The target was a bacterial CHY-type domain-containing protein.

Target sequence: MVNVYGNTVDNETRCIHYQSYLDIIAIKFKCCGKYYPCYKCHNENESHATRRWSKEEFDERAILCGHCGYELTINEYMMTETCPHCKSHFNNRCKYDYHHYFRM

Starting minibinder: QISRLEFMKTPEYKRMLKRLTAHYRAMREYRRNGYSEAERRALIRAARRLLRKMGKNKYYALLRRGITEALALLKADGQ

Predicted starting complex, target first:
């Protein structure tokens, strides 16, 4: 069972900041090892500086599918629009927020 | 006059958010049950009811965006 921290609003890791049907992922933050639904949830609930995953770390399992609990690697997440396990669609607009989580 | 964060703590906002997340659970069941046309049409009607309840209230902007995107997904399922 993977814990998700922050201001979640349902059982599929939607939060007070992102409430679309497709907003069903959580991200593990390198700086603390905790899953949060988004960078805003992390920054509002932690006092430490955010550290981003570097390219050398993109095979880390750091993306959680909020529907089924499958953990994707960062590489897998960037290559897909759906969860490889449950086939739930992810929000493809999340790529505009990658710079908050990943060093490209 | 109150902030968006303060309004999000009110019972009024929490009731609307609960309606939205209940709609999402029903969409999951509809897809798990095989995309029934009758259920799809019922979900479209429910999404439109939620939009009417939200009206033009600025504090519901994020919820309105969410249900609008859900409505688009339901319409696409029927094409």

All structures and binding outcomes here were predicted by computer, and none was measured.

Round 1 changed the binder by L17->H/Y24->E. Next to the starting design, the variant was predicted to bind far worse. In helix 2, L17 had rested against target V9 and Q19, while Y24 lay among target R14, Q19, S20 and Y21 and hydrogen-bonded to the backbone of Q19 and Y21. The variant could not be placed reliably. Glutamate probably could not replace the ring's broad surface, though either change could have been responsible.

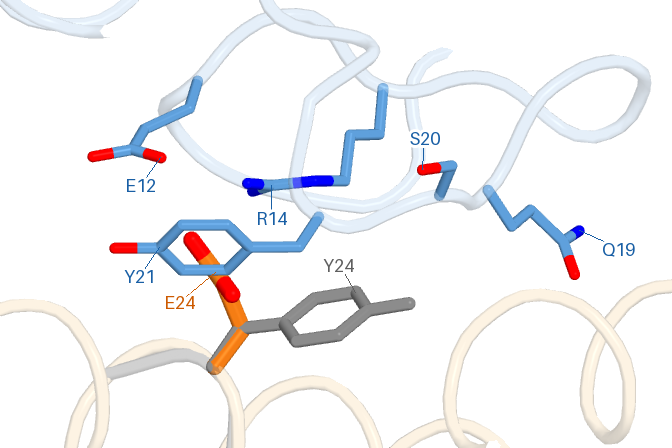
Y24->E overlaid on the earlier pose near target R14, Q19, S20 and Y21, with the old side chain gray, the new one orange and target residues blue. In every panel, a dashed line is a polar contact in that particular model; the discussion ignores those that don't recur across predictions.

Round 2 tried Y24->K alone: predicted binding deteriorated sharply, and no dependable pose emerged. Lysine has neither a flat ring nor a hydroxyl, and would bring positive charge near target R14. The site seemed to depend on tyrosine's combination of packing and hydrogen bonding.

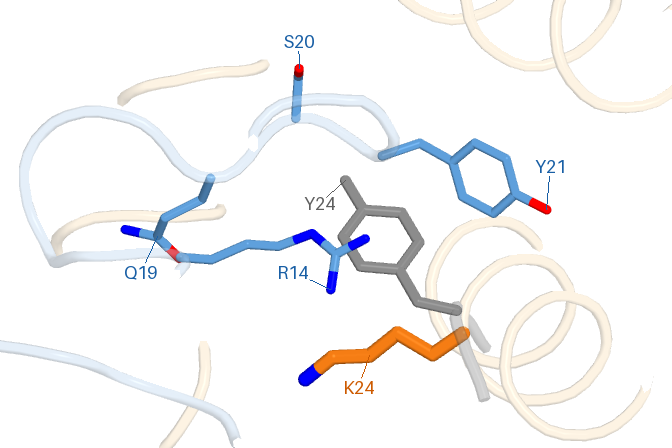
Y24->K beside target R14, Q19, S20 and Y21.

In round 3, R28->V/R31->T made for a much worse predicted binder. R28, in helix 2, had formed a salt bridge with target E12, leaned on H67 and hydrogen-bonded to S88, despite the like charge of target R14 nearby. Binder R31 had only grazed target Y21. The variant's placement was uncertain. Short, nonpolar valine could supply neither arginine's reach nor its polar bonds, making position 28 the likelier cause.

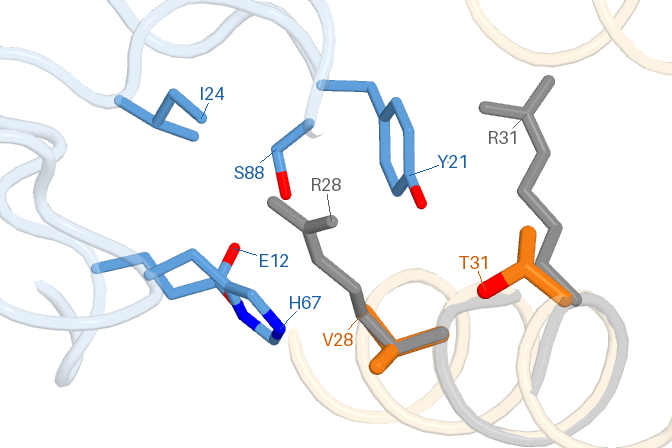
R28->V/R31->T overlaid on the earlier pose near target E12, Y21, H67 and S88.

In round 4, L5->K likely won on binding against the starting design, and it became the working design. Neither side chain at this helix 1 position kept steady contact with the target, so the contacts did not explain the gain.

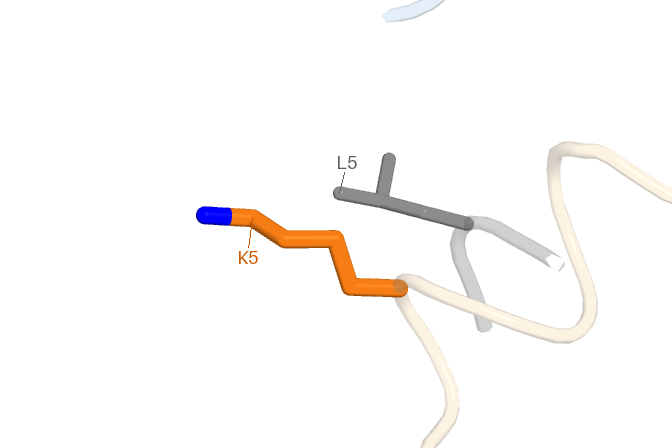
L5->K, with no target residue close enough to draw.

Round 5 introduced R28->Y/L63->H. Next to the working design, this variant was expected to bind far worse. Binder R28 had been salt-bridged to target E12, hydrogen-bonded to H67 and S88 and in contact with Y21, while L63 in helix 4 lay against target Q19. No trustworthy complex was obtained. Tyrosine can hydrogen-bond but offers E12 no positive charge, a plausible cost that could not be separated from the histidine's effect.

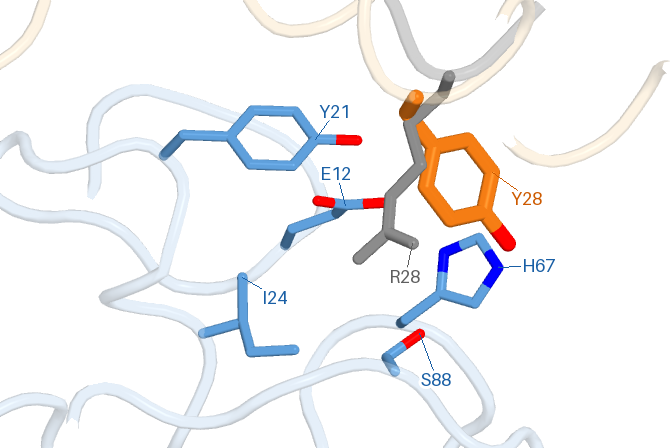
R28->Y overlaid on the earlier pose near target E12, Y21, H67 and S88.

Round 6 combined Y24->K/L73->M: computed binding fell steeply, and the binder found no convincing position. L73, in helix 4, had covered part of target Y21. Since losing the packing and backbone bonds of binder Y24 had been enough for such a drop in round 2, little could be learned about methionine at 73.

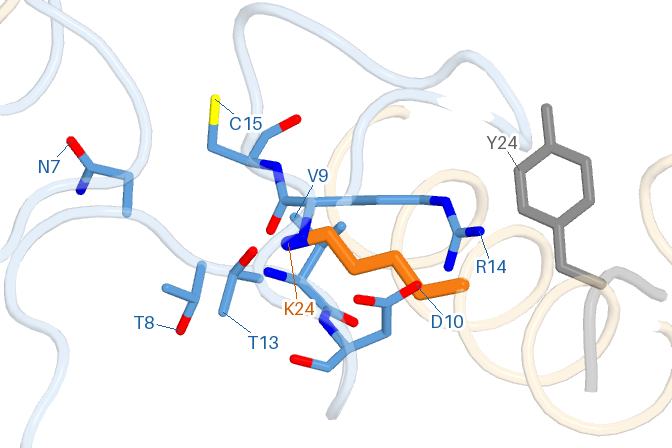
Y24->K overlaid on the earlier pose, with target V9, D10 and R14 among the residues drawn.

In round 7, L62->A/L63->M made for a better predicted binder, and both changes entered the working design. In helix 4, L62 had only brushed target H17 and Q19, whereas A62 sat against Q19. Position 63 went the other way, from resting on Q19 to skimming it. Binder L17 also lost its contact with Q19, and binder T21 its packing with target D10. The smaller alanine may have let the helix settle more comfortably against Q19, but neither change was isolated.

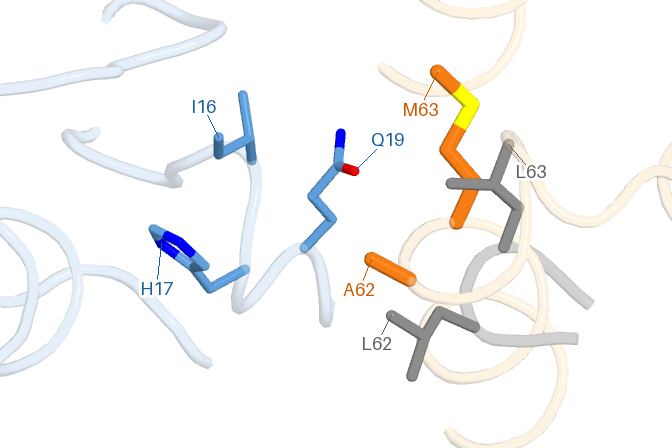
L62->A/L63->M beside target I16, H17 and Q19.

In round 8, Y24->E/R31->F likely lost on binding to the working design by a wide margin, and its pose was unresolved. Binder R31 had made only glancing contact with target Y21 and H89. The larger loss was presumably the Y24 ring and its bonds to the target backbone. Even with target R14 close by, an acid at 24 had again shown no sign of compensating.

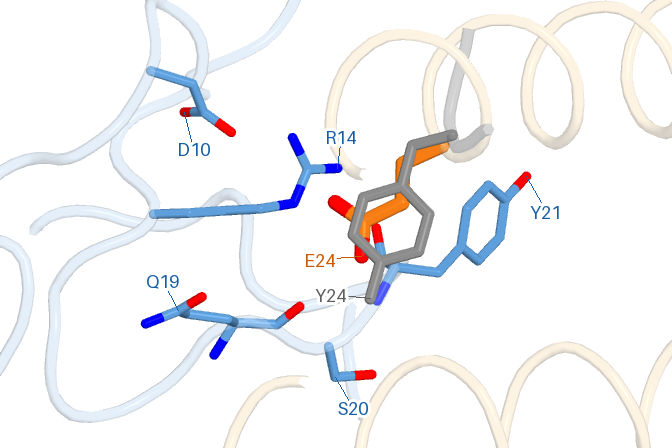
Y24->E beside target D10, R14, Q19, S20 and Y21.

Round 9 tested R4->K/A62->S. Compared with the working design, the variant was predicted to bind far worse. In helix 1, K4 gave up arginine's faint contact with target I16 and H17. S62 hydrogen-bonded to target Q19 where alanine had packed. Binder Y13 also bonded to Q19, L17 regained contact with it and T21 met target V9, while L73 lost target L22. Added hydrogen bonds thus did not ensure a gain, perhaps because polar groups give up water to form them.

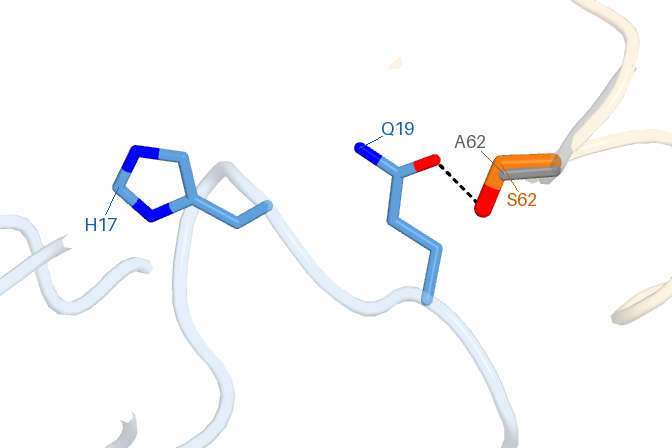
A62->S near target H17 and Q19, with the old binder overlaid on the new pose.

Round 10 brought T21->Y/R28->Y: modelled binding worsened greatly. In helix 2, threonine had scarcely reached target D10, while the new tyrosine at 21 spread across target V9, D10 and R14. Y28 touched and hydrogen-bonded to target H67, but the E12 salt bridge and S88 bond were gone. The extra aromatic surface apparently did not repay those losses, although the ring at 21 might have carried its own cost.

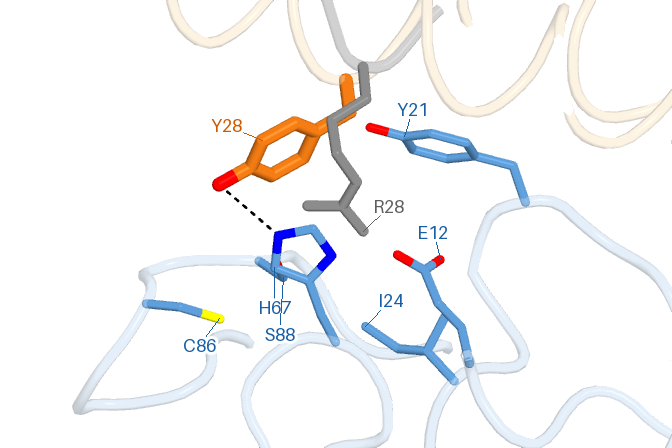
R28->Y beside target E12, Y21, H67 and S88.

In round 11, L20->I/G66->S made for a far poorer predicted binder. In helix 2, I20 lost leucine's marginal contact with target Q19. In helix 4, S66 skirted target Q19 and S20 much as glycine had. Binder A62 no longer packed against Q19, and R28 came near the like charge of target R14. Even a small side chain at 66 may have nudged the helix away, though beta-branched isoleucine could also have disturbed helix 2.

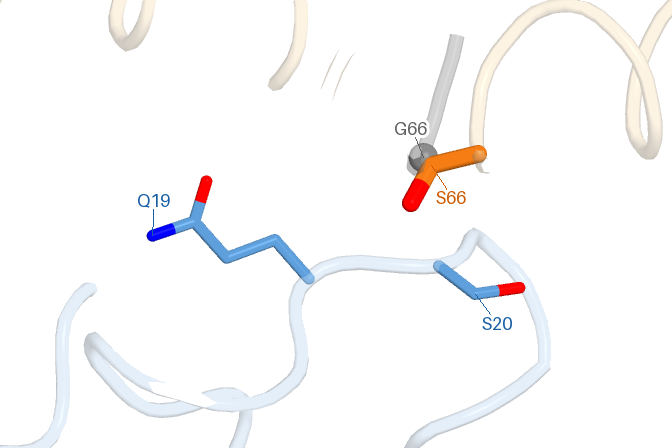
G66->S beside target Q19 and S20.

In round 12, G66->D alone likely lost heavily on binding to the working design. Glycine had lain just at the edge of target Q19 and S20, and with aspartate the complex could not be modelled with confidence. Together with round 11, this suggested that glycine mattered for the room it left, with aspartate's charge a possible further burden.

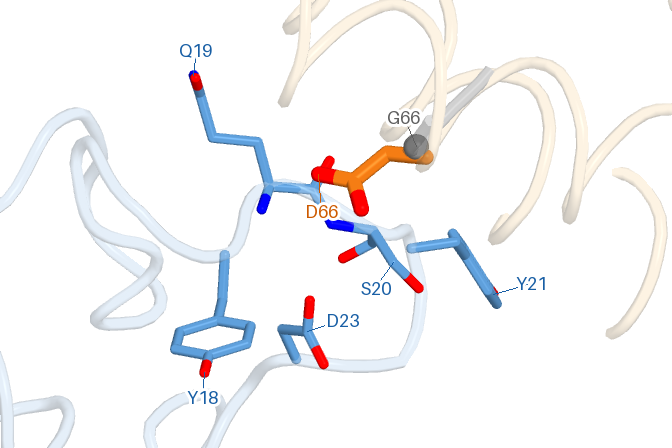
G66->D overlaid on the earlier pose near target Y18, Q19, S20 and D23.

Round 13 made the single change R25->N. The variant was predicted to bind about as well as the working design, which was retained. Although next to Y24 in helix 2, position 25 had no lasting target contact with either side chain, which probably explained the tolerance.

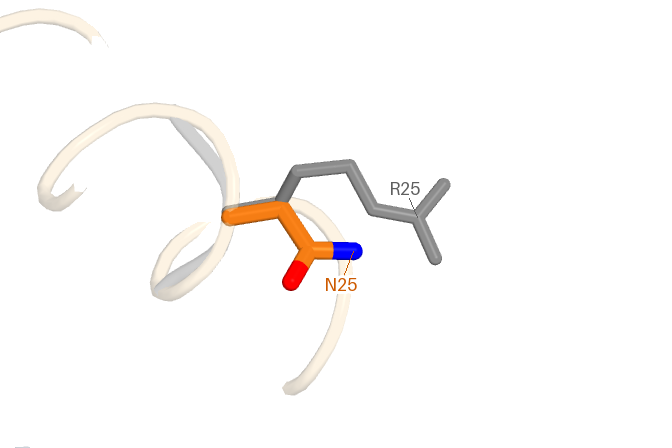
R25->N, with no target residue near enough to show.

Round 14 tried M27->F: predicted binding dropped far below that of the working design. Both residues at this helix 2 position lay against target Y21, so the contacts alone did not account for the loss. Flexible methionine may have fitted around the target's ring in a way that rigid, bulkier phenylalanine could not.

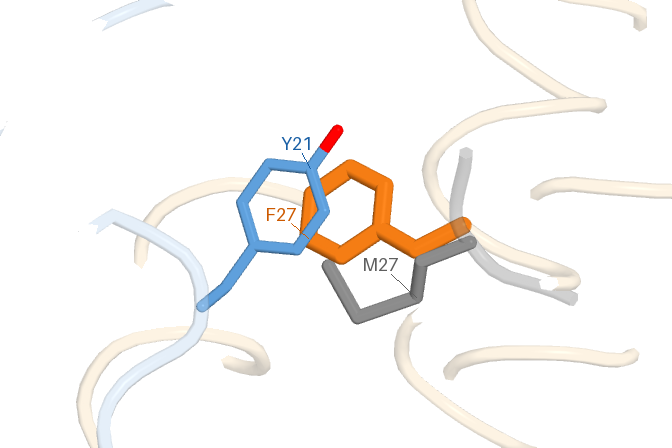
M27->F beside target Y21.

In round 15, M27->A/R28->F made for a much weaker binder in the prediction, with no reliable placement. Alanine removed most of the side chain that had met target Y21. Phenylalanine could neither pair with target E12 nor hydrogen-bond to S88, as arginine had. Either loss might have sufficed.

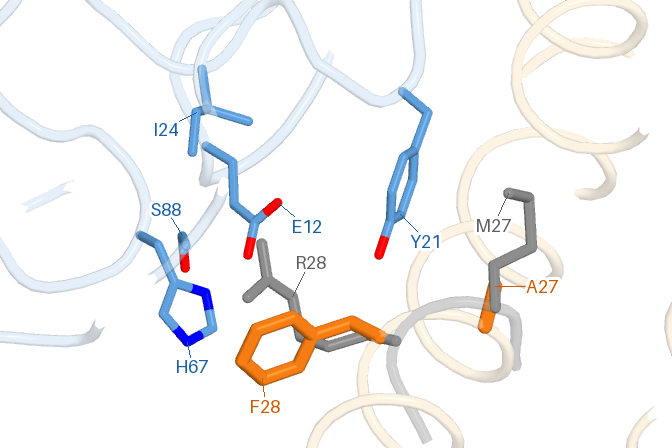
M27->A/R28->F beside target E12, Y21, H67 and S88.

In round 16, A62->G/E69->M likely lost on binding by a large margin. G62 kept only a trace of alanine's contact with target Q19. In helix 4, E69 had hydrogen-bonded to target S20 and formed a salt bridge with R93, whereas M69 simply rested on S20 and L22. Binder Y13 gained a bond to Q19, T21 met target D10, and R28 approached target R14. Lost polar bonds and glycine's tendency to loosen a helix were both plausible causes.

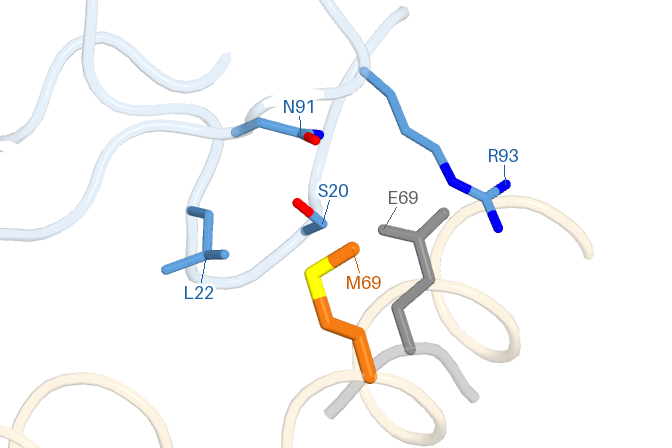
E69->M beside target S20, L22, N91 and R93.

Round 17 paired A26->L/A62->M. Next to the working design, the variant was expected to bind far worse. Position 26 in helix 2 stayed clear of the target. M62 only brushed target H17 and Q19, as the original leucine had, and the Y13, T21 and R28 shifts of round 16 recurred in the binder. This fitted a preference for alanine at 62, though an indirect effect of L26 remained possible.

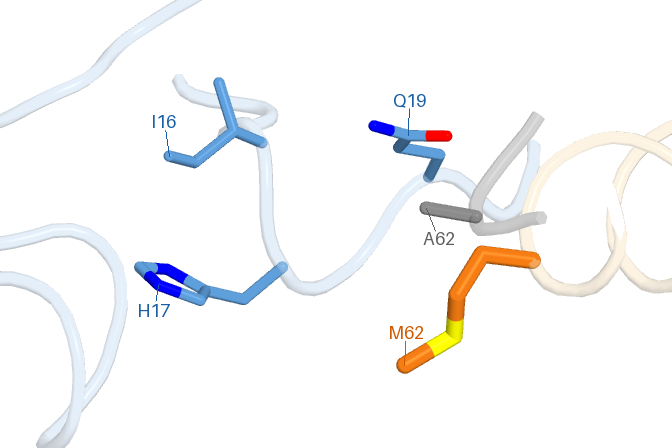
A62->M beside target I16, H17 and Q19.

Round 18 introduced M16->K/L17->M: predicted binding improved over the working design, and both helix 2 changes were kept. Position 16 had no steady target contact before or after. L17 had reached only target V9, while M17 spanned V9 and Q19, perhaps helped by its longer, more flexible chain. Binder Y13 bonded to Q19 and R28 neared target R14, but both had also happened in losing rounds. Credit could not be divided between the two changes.

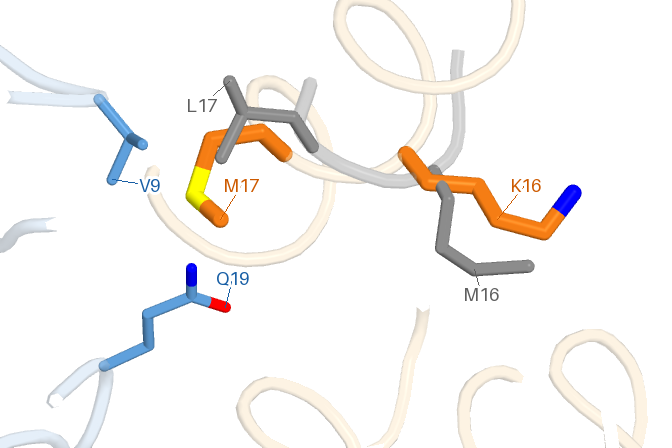
M16->K/L17->M beside target V9 and Q19.

That variant was the best overall. Carrying L5->K/M16->K/L17->M/L62->A/L63->M, it had a confidently modelled interface and was predicted to bind far better than the starting design.

Final sequence: QISRKEFMKTPEYKRKMKRLTAHYRAMREYRRNGYSEAERRALIRAARRLLRKMGKNKYYAAMRRGITEALALLKADGQ

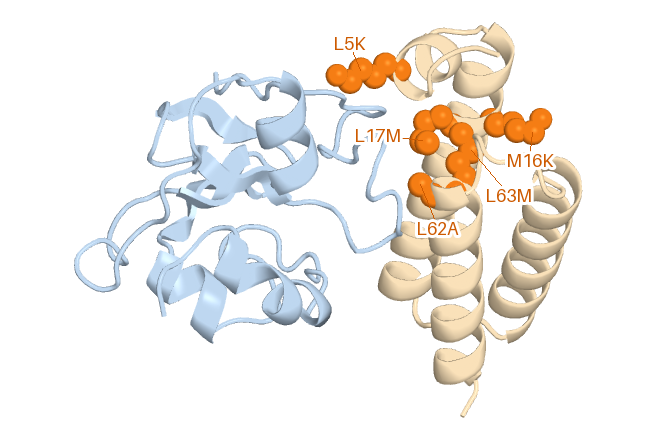
The final complex, with the target pale blue, the binder pale orange and side chains that differ from the start shown as orange spheres.

The predictions favored a binder fitted closely to the target's loops, above all Q19, S20 and Y21. Helix 2 supplied tyrosine at 24 for packing and backbone hydrogen bonds, flexible methionine at 27 against target Y21, and arginine at 28 for target E12, H67 and S88. Around target Q19, the favored set was binder Y13, M17, a small A62 and M63, whose backbone hydrogen-bonded to it in the final model. Helix 4 also offered G66, apparently for clearance, E69 to bond with target S20, nonpolar L73 against Y21 and L22, and R65 to bond with the backbone of H17. Binder R4, K5 and M8 covered target N7 and I16 at the edge.

The predictions disfavored charged replacements at 24, phenylalanine at 27 and aspartate at 66. In paired changes, they also went against uncharged residues at 28, serine at 66, methionine at 69, and serine, glycine or methionine at 62. The gains came from changes around this core that left Y24, M27, R28 and G66 intact.